The target, a DUF3168 domain-containing protein from Devosia: MTEPSLALQMAIRARLVASPHVMELVEPPNIRDGGTRPEAFPSIILGSAQVETAGHYRTYRNVTVYLDLHIWGETLEATKNVGAAVSKALFGEPDVPGFDLTNGLSVERSIYMTDPSACGHGVVSLRALMGGAI

The starting design, an 84-residue minibinder: SKFRKLREALAKYPDLKAIFEKMKNEAENARDEDDDRIGDDGVAEMWHFMRKRGVEPNLIYAVLGQAFQAVAEGVHEAERRRAQ

The site centres on a helical stretch of the target that carries M10, R13, A14 and V17. On one side lie M23, the E27–P29 loop and a strand bearing R32 and D33; on the other lies a loop with D95 and P97. The binder meets this surface mainly through its helices 3 and 4. All structures and effects on binding here are computed predictions, not measurements. Each variant is made from, and compared with, the best design so far, called the parent, and every mutation is in the binder.

Q: Does Y61V give stronger predicted binding than the parent?

A: No, predicted binding weakens. Y61, in helix 4, rests against target M23, and with valine there the binder cannot be placed reliably. Valine is hydrophobic but probably too short to reach the methionine as the ring does.

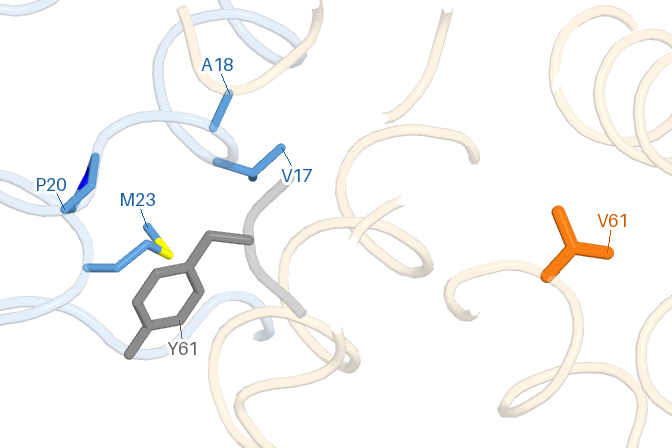
Y61V overlaid on the parent's pose near target A18 and M23, with the old side chain gray, the new one orange and target residues blue. In every panel, a dashed line is a polar contact in that particular model; only those that persist from model to model count as bonds in the text.

Q: Going by the prediction, is the A72P variant worth pursuing?

A: No, it is expected to bind worse. A72, in helix 4, sits between target M10 and P97, and the variant's pose is uncertain. Proline adds bulk and lacks the backbone NH that a helix needs, and either could disturb a close fit.

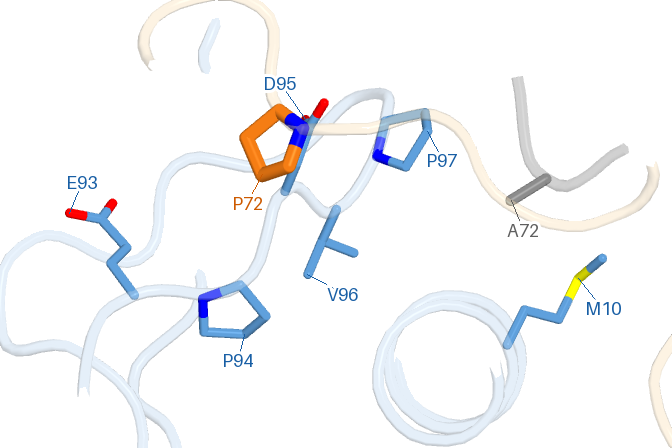
A72P overlaid on the parent's pose, with target M10 and the stretch from E93 to P97.

Q: Is the F68R variant likely to gain or lose affinity?

A: It is likely to lose affinity. F68, in helix 4, lies across target M10, R13 and A14. No dependable pose emerges with arginine, which would bring a positive charge onto a largely nonpolar patch beside the positive R13, a plausible source of the loss.

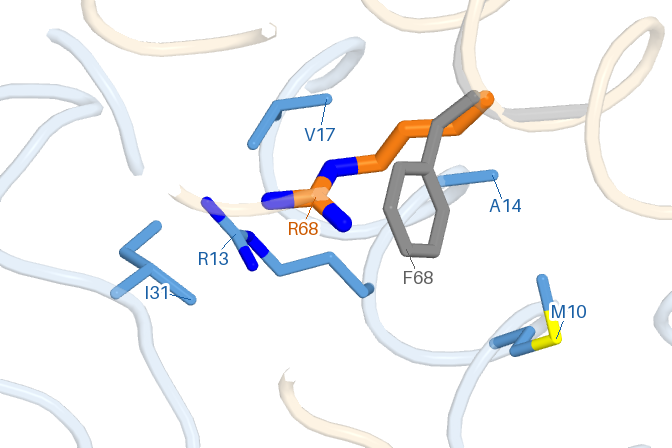
F68R overlaid on the parent's pose, with target M10, R13 and A14.

Q: Is W47Y tolerated without loss of predicted affinity?

A: No, predicted affinity drops. W47, in helix 3, covers target E27, P28 and P29. Proline rings stack well on aromatic faces, and the smaller tyrosine may cover too little of this loop, though the variant's contacts are too uncertain to confirm it.

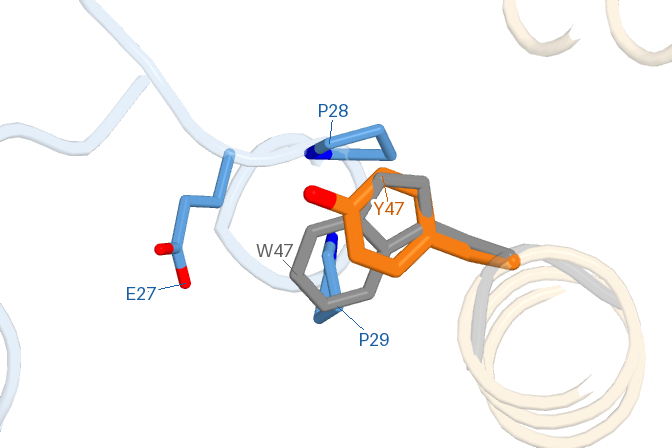
W47Y overlaid on the parent's pose, with target E27, P28 and P29.

Q: Is D36P an upgrade?

A: Yes, a predicted upgrade. D36, in helix 3, holds its negative charge close to target D33, whereas the neutral proline only grazes that residue. Relief of repulsion is the likely benefit, although proline could also alter the local backbone. D36P is carried forward.

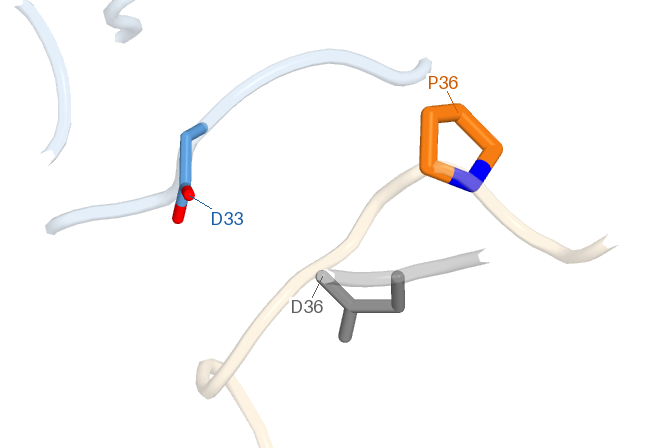
D36P beside target D33.

Q: Does A44L strengthen modelled binding relative to the new parent?

A: No, modelled binding weakens sharply. A44, in helix 3, lies against target P29, and the leucine variant finds no convincing pose. A methyl group may be all that fits here, so that a larger side chain wedges the surfaces apart.

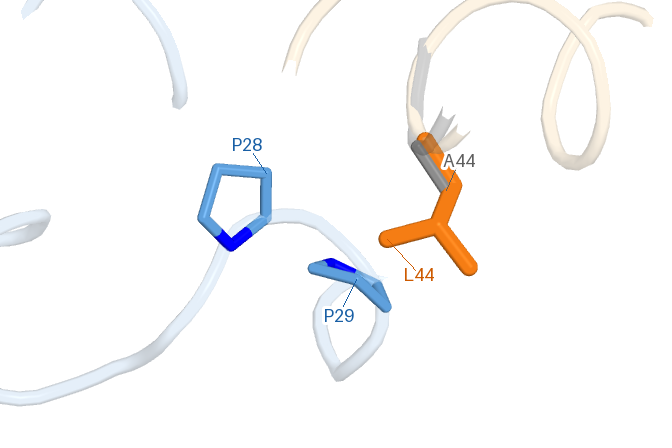
A44L overlaid on the parent's pose, with target P28 and P29.

Q: Is the A72V variant worth pursuing?

A: No, it is predicted to bind far worse. Alanine's contact with target M10 and P97 gives way to an unresolved pose. Valine keeps the backbone NH that proline lacks and still loses, which suggests tight space, though neither residue suits a helix as well as alanine.

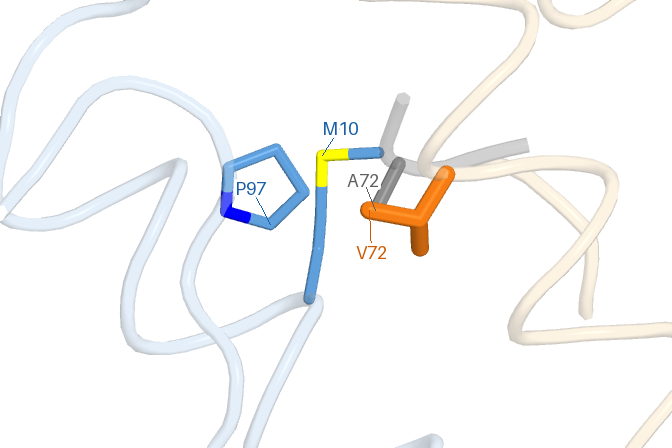
A72V with target M10 and P97.

Q: Should the E73P variant be expected to gain or lose affinity?

A: It is expected to lose a great deal. E73 leans on target P97 but also sits near the like-charged D95. Proline removes that charge, yet the complex can no longer be modelled with confidence. Distortion of helix 4, which carries much of the interface, probably outweighs any electrostatic relief.

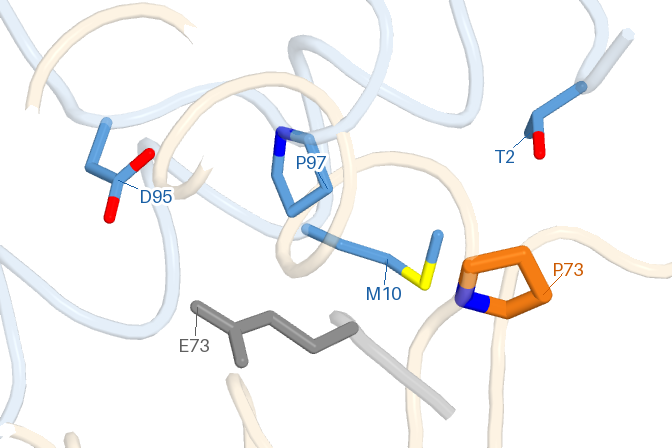
E73P overlaid on the parent's pose, with target M10, D95 and P97.

Q: Is A72Y tolerated without loss of computed affinity?

A: No, computed affinity falls steeply. A large ring replaces the methyl group that meets target M10 and P97, and no trustworthy pose results. Proline, valine and tyrosine differ in shape but are all larger than alanine, so lack of room is the simplest shared explanation.

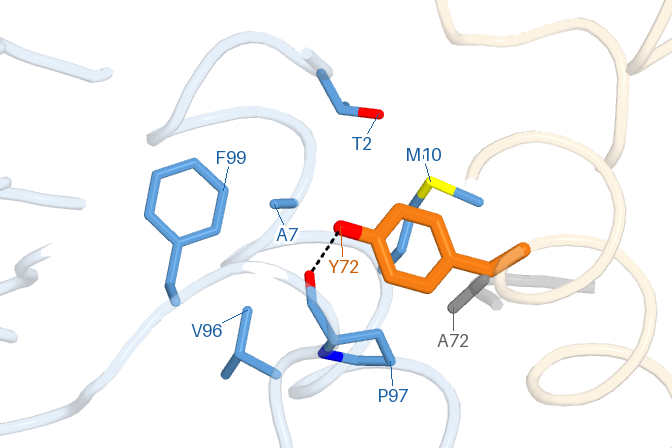
A72Y among target M10, V96, P97 and F99.

Q: Is Q69E an upgrade?

A: No, a predicted downgrade. Q69, in helix 4, lies against target D95 and hydrogen-bonds to its backbone. Glutamate loses both interactions and merely brushes target A14, while binder A72 loses its packing with target P97. The likely cause is that glutamate cannot donate a hydrogen bond as the amide can, and is repelled by D95.

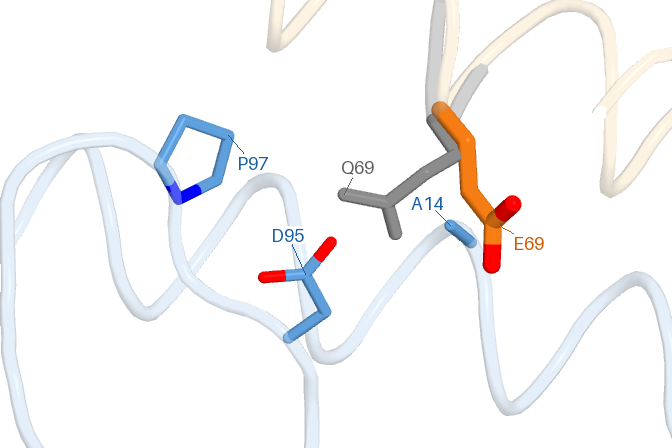
Q69E with target A14, D95 and P97.

Q: Does L64I bring stronger predicted binding than the parent's?

A: No, predicted binding is much weaker. L64, in helix 4, nestles against target V17 and P28, while the variant's placement is unclear. Isoleucine is the same size but branches next to the backbone, so shape appears to matter here beyond hydrophobicity alone.

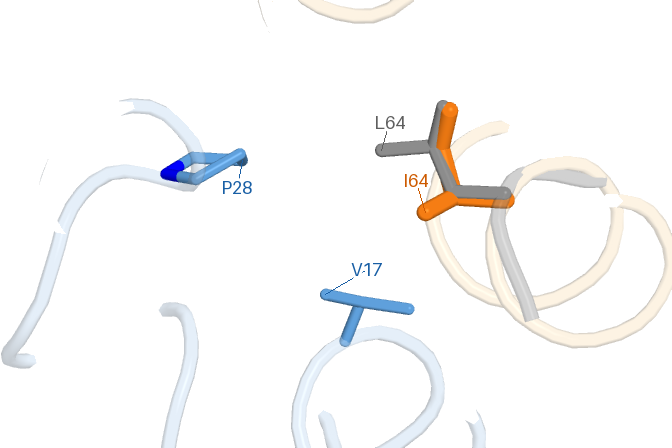
L64I overlaid on the parent's pose, with target V17 and P28.

Q: Is the F68V variant worth pursuing?

A: Yes, it is predicted to bind better. Valine keeps the ring's contacts with target R13 and A14 but gives up M10, so the contacts alone do not explain the gain. A compact nonpolar group may let helix 4 settle more comfortably, without the charge that arginine brings. F68V joins D36P in the parent.

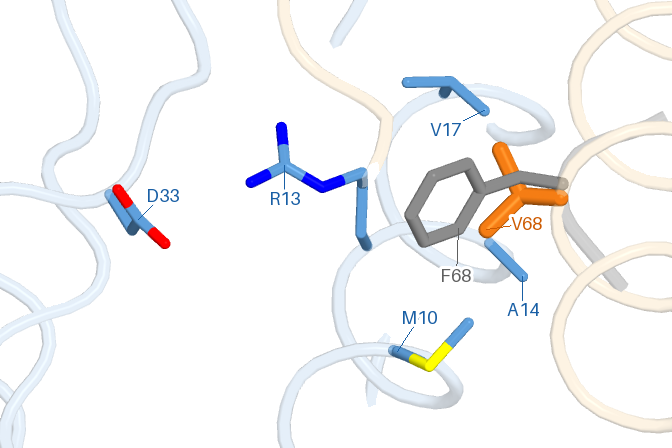
F68V with target M10, R13, A14 and V17.

Q: Is the E79R variant likely to gain or lose affinity?

A: It is predicted to lose affinity. In the current parent, E79 of helix 4 only skims target M1 and T2, and arginine makes similarly faint contact with target T2 and L6. These marginal contacts offer no clear reason why reversing the charge hurts.

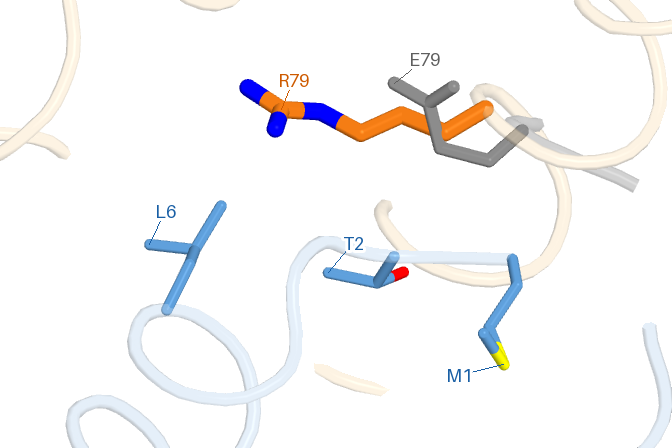
E79R near target M1, T2 and L6.

Q: Is D35V tolerated without loss of predicted affinity?

A: Yes, and predicted affinity even improves greatly. D35, in helix 3, has only glancing contact with target D33, whereas valine packs against target L6. Binder D32 and P36 now meet L6 too, while binder I38 leaves it, and binder R37 no longer sits near the like-charged target R32. Trading an acid for a hydrophobic group seems to reseat this part of the helix around the leucine and ease repulsion. D35V is carried forward.

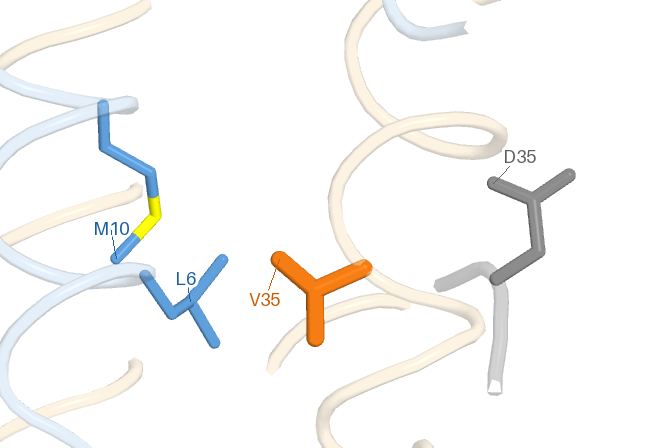
D35V with target L6 and M10, the earlier binder overlaid on the variant's pose.

Q: Is N58L an upgrade?

A: No, more of a sidegrade in the prediction. N58, in helix 4, scarcely reaches target P20, while leucine packs against it. Elsewhere, target M10 gains binder V35 and V71 as partners and loses V75. The added contact with P20 may be too peripheral to matter, and the parent keeps N58.

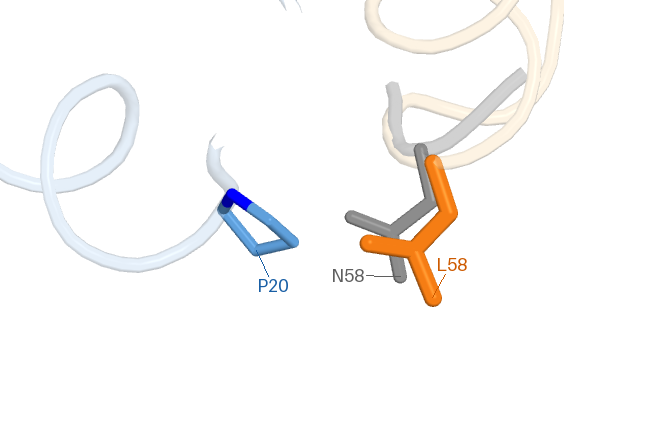
N58L beside target P20.

Q: Does E73Y give stronger modelled binding than the parent?

A: No, modelled binding about matches the parent's. Tyrosine keeps the contact with target P97 and replaces the like-charge pairing at target D95 with packing and a hydrogen bond. Binder N58 also settles against target P20, and target M10 again trades binder V75 for V35 and V71. The chemistry looks favorable but brings no clear gain, suggesting that the repulsion costs little and that proline's problem here lies in the backbone. The parent keeps E73.

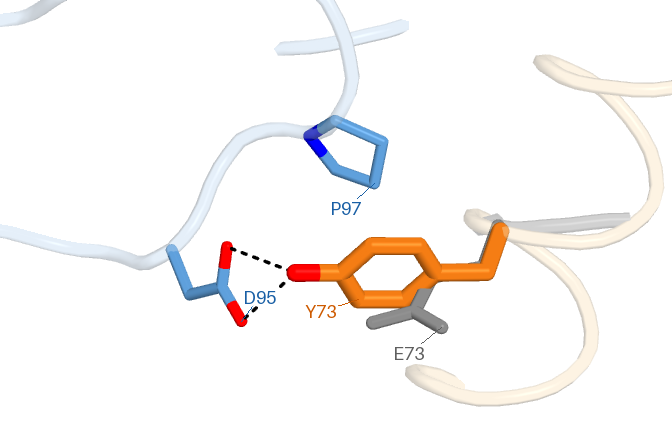
E73Y with target D95 and P97.

The best design of the series carries D35V, D36P and F68V. It ranks far above the start, and its interface is predicted with confidence.

Its sequence: SKFRKLREALAKYPDLKAIFEKMKNEAENARDEDVPRIGDDGVAEMWHFMRKRGVEPNLIYAVLGQAVQAVAEGVHEAERRRAQ

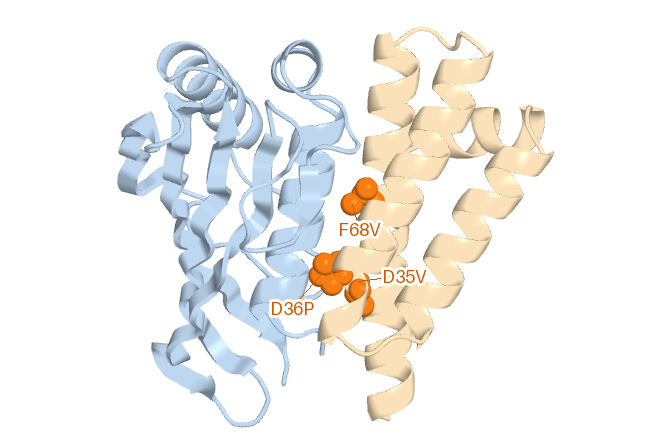
The final complex, with the target pale blue, the binder pale orange and the side chains of D35V, D36P and F68V as orange spheres.

For this target, the predictions favor closely fitted nonpolar contacts supported by a few polar ones. On binder helix 3, they prefer uncharged V35 and P36 against target L6, a small A44 against P29, and the broad ring of W47 over the E27–P29 loop. On helix 4, they prefer Y61 reaching target A18 and M23, leucine at 64 against V17 and P28, a compact nonpolar V68 over R13 and A14, and alanine at 72 between M10 and P97.

Among the binder's polar residues, Q69 hydrogen-bonds to target D95 and E79 to target T2, and each outranks the replacement tried. Salt bridges join binder K2 to target D95, binder D40 to target R13, and binder D41 to target R32, though no variant tests them or the packing of binder V75 and H76. Extra contact from binder positions 58 and 73 makes little predicted difference.

The predictions argue against acids at binder positions 35, 36 and 69, near the target's aspartates, and against arginine at 68 or 79. They also disfavor added bulk at 44 or 72, smaller side chains at 47 or 61, isoleucine at 64, and proline at 72 or 73 in helix 4.